Student: The target is the bacterial sulfur carrier protein ThiS: MALVRLPRSLVDLFPALPRQAEVPDVGTVAELVASLDARWPGLRDRLCDEGPALREHINVFVDGERSGLSAPLRPDSVVIVLPAVAGG

The starting binder is a nanobody: QVQLVESGGGLAKPGGSLRLSCVATGTIYSILMMGWYRQAPGKDRELVAEISSDGSIKYADSVKGRFTISRDDAKNAVYLQMSDLKSEDTAVYYCNIEFLTLIGGLIDLNDYWGQGTRVTVSS

In silico complex, binder last:
Amino acid sequence: MALVRLPRSLVDLFPALPRQAEVPDVGTVAELVASLDARWPGLRDRLCDEGPALREHINVFVDGERSGLSAPLRPDSVVIVLPAVAGG
Amino acid sequence: QVQLVESGGGLAKPGGSLRLSCVATGTIYSILMMGWYRQAPGKDRELVAEISSDGSIKYADSVKGRFTISRDDAKNAVYLQMSDLKSEDTAVYYCNIEFLTLIGGLIDLNDYWGQGTRVTVSS
């Protein structure tokens, strides 16, 4: 089970969205995003453009390291979704 | 470890003012959202105001025009200036800070709450 942790700025946009969720059977960040969108429709559009690529204001960290949509996930990976912030 | 220190609560008369402060101490890489929540006896905790790192601000409808949130990133602090206080503002006020730590080159997301500061508005 990958664990995803979501920023308050995103959670505020989706009333049923928790600050963290367990996501089974995903091997990449892209698959994780697709799985989240299936559970909370509209999330993929907030995280990705039509390309697909992560939107400019979205950063994803896999096990603490900045990563892209094709990044591999381990069964125990922790994925953090953050807005782009000044200085980081 | 990170600690939140709240101050500025107390007793006020209707129409009065109070200024709440919350300062985060410890190893913080970057602060994202900062905010104030309140909980009155017998009610659920509710958002009062929040301010993001880009300066975006949200207020509860019940406090718009009376309360002002601000932040000072140099001090890791968030403030709530409360004016035109009403009896319905009586509650315990909690600061909340969403922040990043960088430990061993790795980013982690944290969401910490203060212990609460009591505000009482009574004639």

Where is the site?

Tutor: Numbering each chain sequentially, it includes the target's Arg5, Arg8 and Arg19, Phe61 and Gly64, and the largely nonpolar stretch from Ile80 to the tail. Replacements are always in the binder. Structures and outcomes alike come from computation, not measurement.

Student: Weaker or stronger: the binder with Ser30→Asn and Leu32→Pro?

Tutor: Much weaker, the prediction says. These CDR1 residues only graze target Val85 and Leu82, respectively, yet the variant has no reliable pose. Proline may distort the loop.

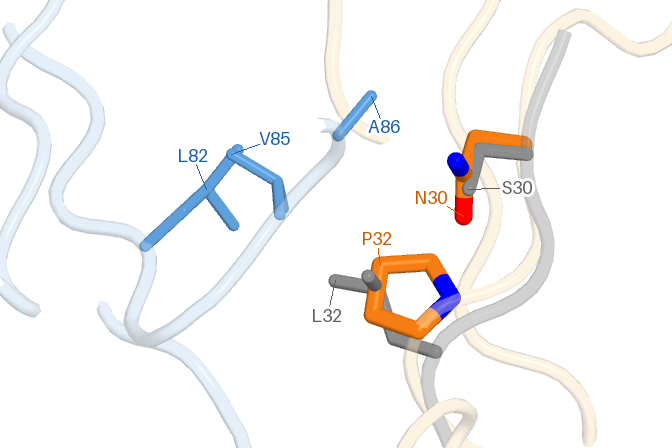
Ser30→Asn and Leu32→Pro near target Leu82 and Val85, with old side chains gray, new ones orange and target residues blue. Dashes in these pictures mark polar contacts in a single prediction; the text follows the consensus of the predictions, so the two can differ.

Student: Assume Tyr29→Asp, Leu100→Arg, Asp108→Ala and Leu109→Phe are introduced. Is binding predicted to drop?

Tutor: Yes, sharply, leaving no dependable pose. In CDR3, Asp108 forms a salt bridge with target Arg5, while Leu100 and Leu109 rest against target Leu82. Lost charge pairing and crowded packing are both plausible causes.

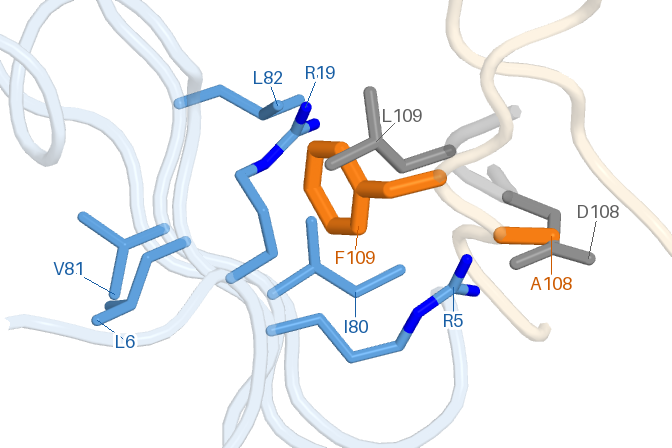
Leu109→Phe and Asp108→Ala, overlaid on the earlier pose, near target Arg5 and Leu82.

Student: Would Asn96→Lys with Glu98→Tyr bind any differently from the current lead?

Tutor: Yes, far more weakly in the model. Asn96 hydrogen-bonds to target Arg8; Glu98 bonds to that arginine's backbone and pairs with target Arg19. Removing an acid and adding a base here probably repels the arginines.

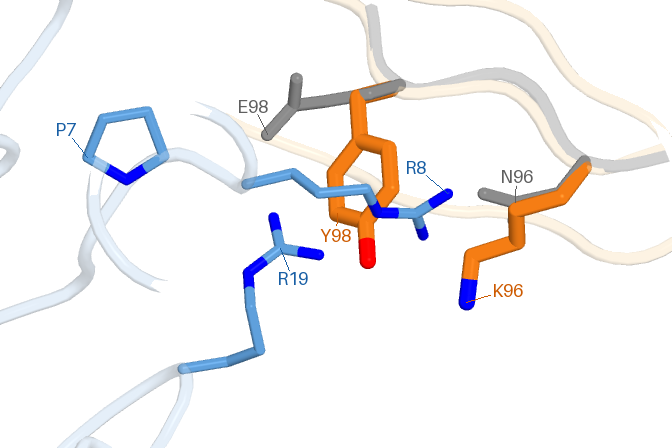
Glu98→Tyr and Asn96→Lys, overlaid on the earlier pose, near target Arg8 and Arg19.

Student: Weaker or stronger with Leu109→Val and Asp111→Gln?

Tutor: Predicted much weaker, with uncertain docking. Leu109 lies against target Ile80 and Leu82, and Asp111 bridges to target Arg8 and Arg19. Valine has less reach, and glutamine lacks the charge.

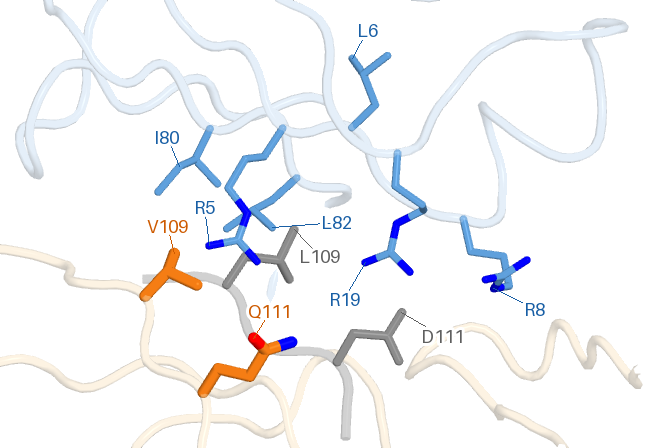
Leu109→Val and Asp111→Gln near target Arg8, Arg19, Ile80 and Leu82.

Student: Suppose we take Ile107→Leu and Asp111→Lys. Does predicted binding drop?

Tutor: Yes, steeply. Ile107 touches target Phe61 and makes a backbone hydrogen bond with target Gly64. Leucine could keep both, so I suspect the charge reversal beside the arginines, though no trustworthy pose shows it.

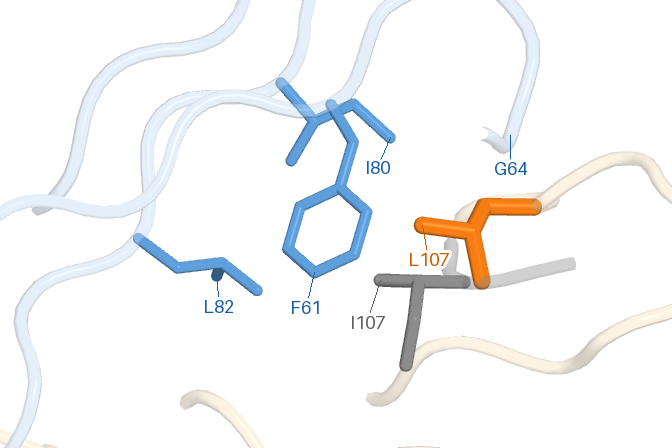
Ile107→Leu near target Phe61 and Gly64.

Student: Would Ser30→Lys, Asn96→Thr, Ile107→Leu and Leu109→Asp change binding?

Tutor: Yes, it is predicted to weaken greatly, with no settled pose. Aspartate at 109 would put a charge against target Ile80 and Leu82, and threonine at 96 may miss target Arg8.

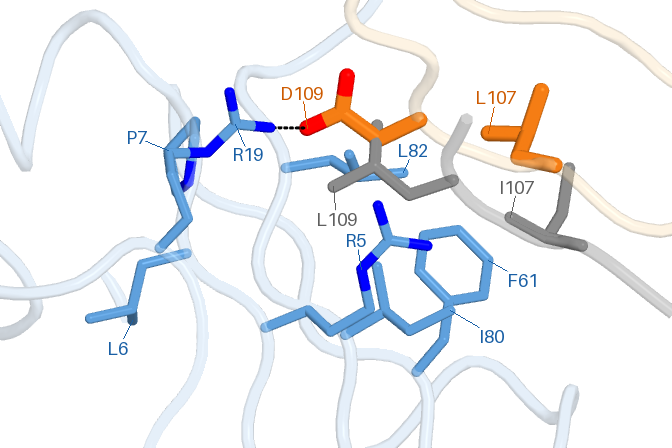
Leu109→Asp and Ile107→Leu near target Phe61, Ile80 and Leu82.

Student: Weaker or stronger with Leu32→Met and Asp108→Leu?

Tutor: Far weaker, as modelled, and without a credible pose. Methionine is a mild change at a glancing contact, so losing the salt bridge to target Arg5 seems the likelier cause.

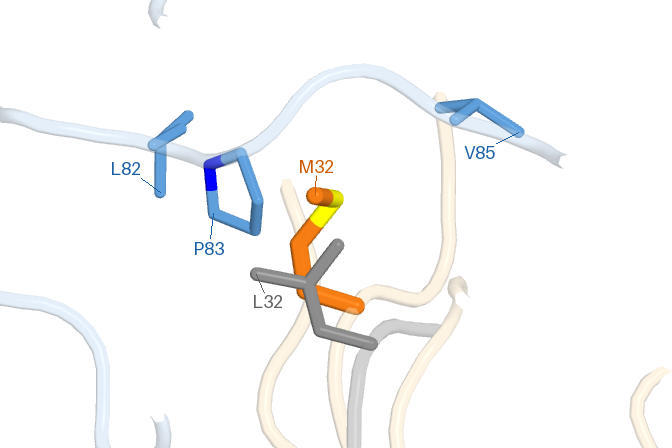
Leu32→Met near target Leu82, Pro83 and Val85.

Student: Assume Leu100→Met and Asp108→Tyr. Is binding expected to fall?

Tutor: Yes, a long way, and the placement becomes unreliable. Methionine could still offer target Leu82 a nonpolar surface, but tyrosine cannot supply the negative charge facing target Arg5.

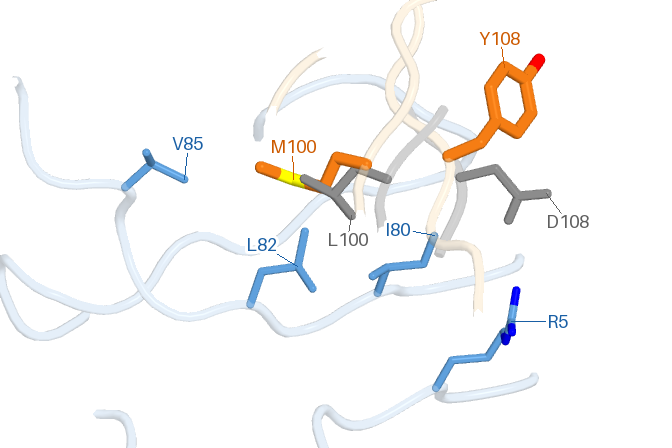
Leu100→Met and Asp108→Tyr near target Arg5 and Leu82.

Student: Would Glu98→Asp, Gly105→Arg, Leu109→Phe and Asp111→Gly make a difference?

Tutor: Yes, predicted binding is much weaker, with no convincing pose. Of the two acids pairing with target Arg19, one is shortened and one removed. Added bulk near target Gly64 and Ile80 may also matter.

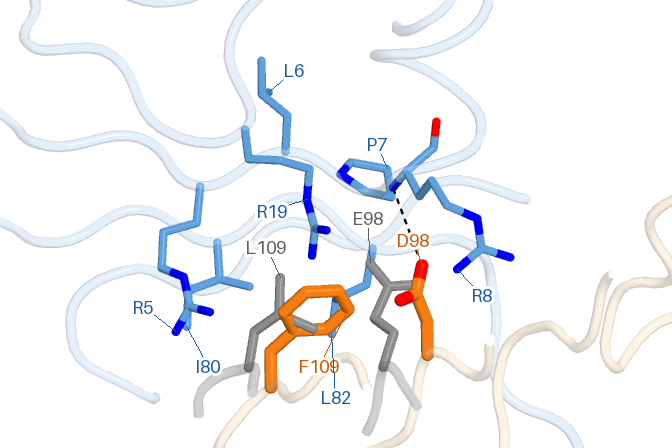
Leu109→Phe and Glu98→Asp near target Arg19, Ile80 and Leu82.

Student: Weaker or stronger with Ser30→Ala and Leu100→Thr?

Tutor: Stronger, by prediction, so this becomes the current lead. Thr100 still meets target Leu82, Ala30 gives up the faint touch on target Val85, and the binder's Leu32 now rests on target Pro83. Perhaps the smaller threonine lets the loops settle closer, but neither replacement is tested alone.

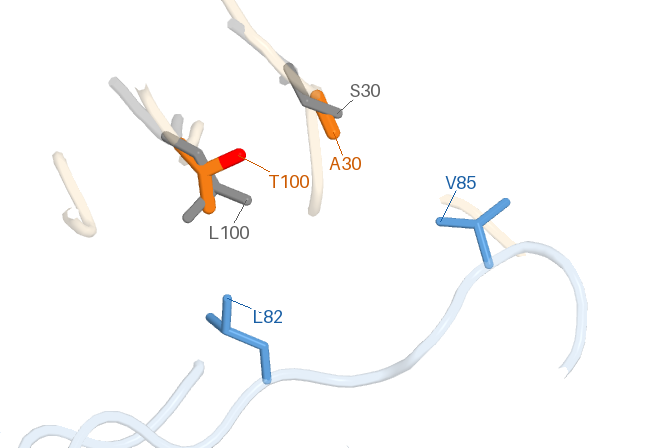
Leu100→Thr and Ser30→Ala near target Leu82 and Val85.

Student: Add Ser53→Phe and Asn110→His to that lead. Is binding predicted to drop?

Tutor: No, it is predicted to rise, and both are kept. In CDR2, serine only brushes target Val85, whereas phenylalanine covers target Pro83 and Val85. The binder's Met33 loses target Ser9, and position 110 has no stable contact either way. The ring's nonpolar packing plausibly explains the gain.

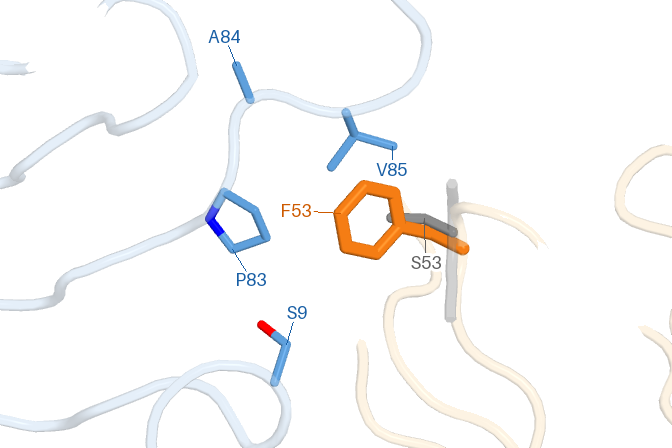
Ser53→Phe near target Pro83 and Val85.

Student: Would Glu98→Tyr and Gly105→Ser bind differently from the current lead?

Tutor: Yes, much more weakly in the prediction, with no secure pose. Gly105 merely skims target Gly64, while Glu98 engages target Arg8 and Arg19. Tyrosine again removes the acid, which I suspect matters more.

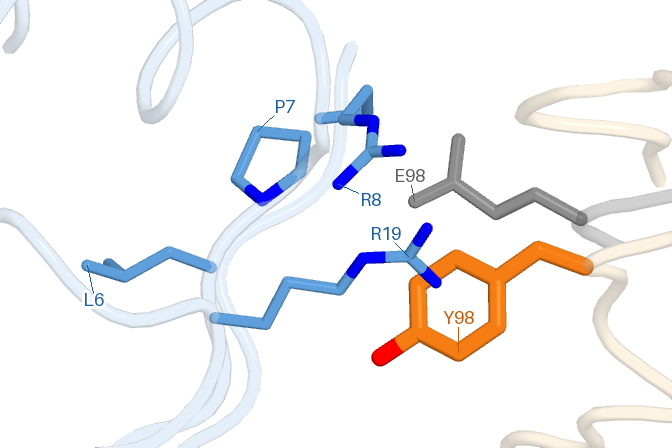
Glu98→Tyr near target Arg8 and Arg19.

Student: Weaker or stronger with Glu50→Asp, Asn96→Lys, Thr100→Ala and Asp108→Asn?

Tutor: Computed to be far weaker, with doubtful docking. Shortening Glu50 might ease repulsion from target Asp12, but the charge remains. Meanwhile lysine would face target Arg8, alanine offers target Leu82 less surface, and asparagine cannot form a salt bridge with target Arg5.

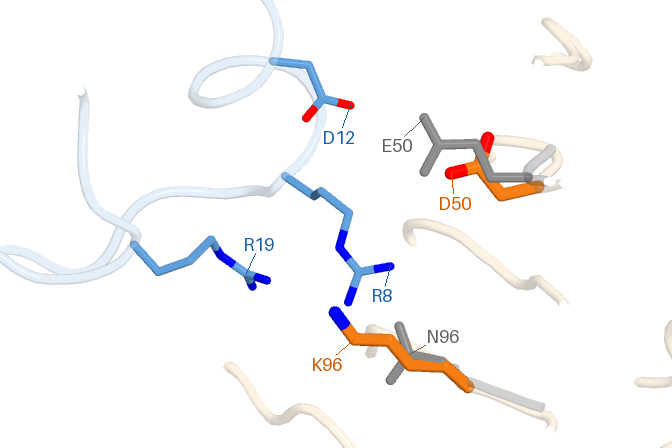
Glu50→Asp and Asn96→Lys, overlaid on the earlier pose, near target Arg8 and Asp12.

Student: Assume Ala30→Phe, Asp54→Glu, Ile57→Thr and Phe99→Tyr. Does predicted binding fall?

Tutor: No, it rises, and all four join the current lead. Phe30 lies against target Val85 and Ala86, where alanine hardly reaches Val85. The binder's Tyr29 and Leu32 also gain target Ala86, and its Met33 regains target Ser9. The other three replacements make no lasting contact, so better coverage of the nonpolar tail is my inference.

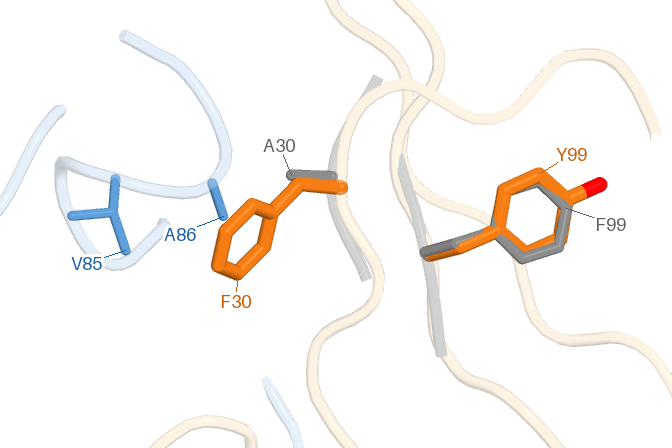
Ala30→Phe and Phe99→Tyr near target Val85 and Ala86.

Student: Would Ile107→Gly and Leu109→Asp alter binding?

Tutor: Yes, the model has it far weaker and gives no firm pose. Glycine removes the side chain now touching target Phe61 and Gly87, and aspartate again brings charge to target Ile80 and Leu82. Both probably spoil hydrophobic packing.

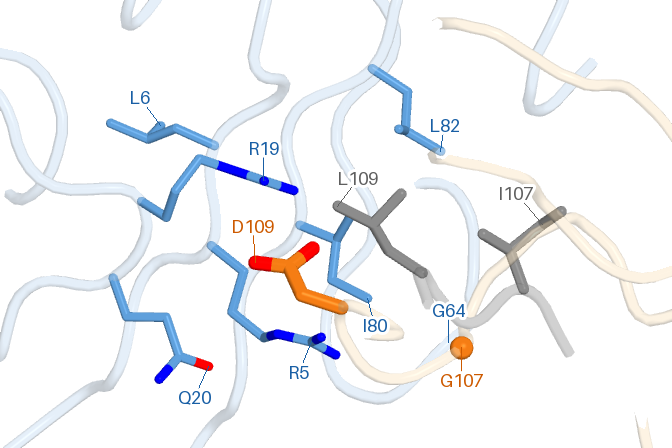
Ile107→Gly and Leu109→Asp, overlaid on the earlier pose, near target Gly64, Ile80 and Leu82.

Student: Weaker or stronger with Tyr29→Ser, Phe30→Ala, Phe53→Ser and Tyr99→Phe?

Tutor: Predicted much weaker. Ser29 and Ser53 lose hold of the target, and Ala30 only grazes target Val85 and Ala86. Thr100 loses its packing and hydrogen bond with target Ala86, and Ile107 loses target Gly87. Together, the rings at 29, 30 and 53 seem to hold the tail in place.

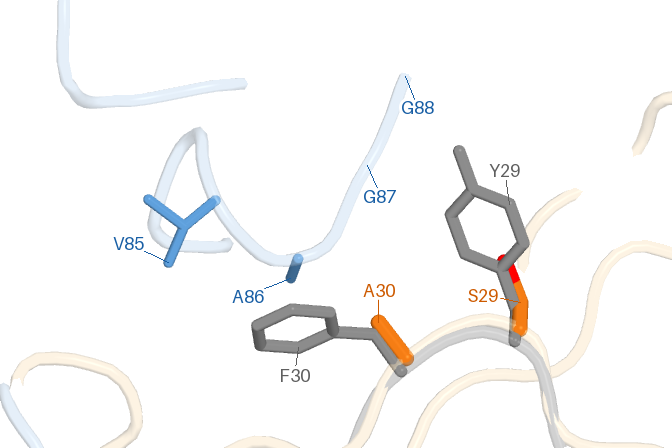
Phe30→Ala and Tyr29→Ser near target Val85, Ala86 and Gly87.

Student: Assume Phe30→Gly and Leu32→Phe. Is binding predicted to drop?

Tutor: Yes, heavily. Phe32 reaches target Leu82, Pro83 and Val85 but loses Ala86, and Gly30 makes no stable contact. Tyr29 also lets go of target Ala86, while Thr100 loses its hydrogen bond there and its contact with target Leu82. A ring at 32 apparently cannot stand in for one at 30.

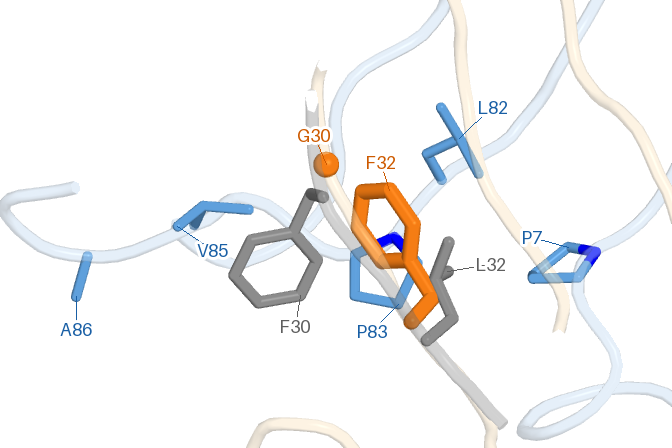
Leu32→Phe and Phe30→Gly near target Leu82, Pro83, Val85 and Ala86.

Student: Which design is best overall?

Tutor: The current lead, with a confidently modelled interface and predicted binding far stronger than the start. It carries Ser30→Phe, Ser53→Phe, Asp54→Glu, Ile57→Thr, Phe99→Tyr, Leu100→Thr and Asn110→His: QVQLVESGGGLAKPGGSLRLSCVATGTIYFILMMGWYRQAPGKDRELVAEISFEGSTKYADSVKGRFTISRDDAKNAVYLQMSDLKSEDTAVYYCNIEYTTLIGGLIDLHDYWGQGTRVTVSS

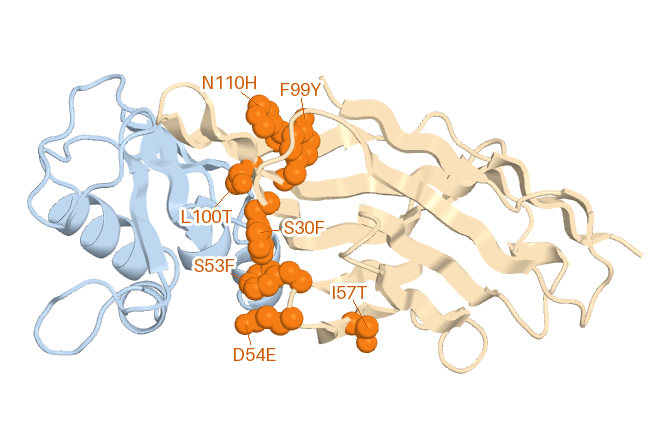
The final complex, with the target pale blue, the binder pale orange and side chains differing from the start as orange spheres.

Student: What does this target want from a binder?

Tutor: The predictions favor acids facing its arginines: Asp108 for target Arg5, and Glu98 and Asp111 for target Arg19, with Asn96 and framework Tyr37 hydrogen-bonding to target Arg8. They favor aliphatic Ile107 and Leu109 against target Phe61, Ile80 and Leu82, with backbone bonds to target Gly64 and Arg5. Along the target's Pro83 to Ala86, they favor aromatic rings at 29, 30 and 53, leucine at 32 and a compact threonine at 100.

They disfavor removing those acids, placing lysine near the arginines, charging position 109 or shrinking the rings. Since every trial combines replacements, these preferences are firmer for groups of residues than for any single one.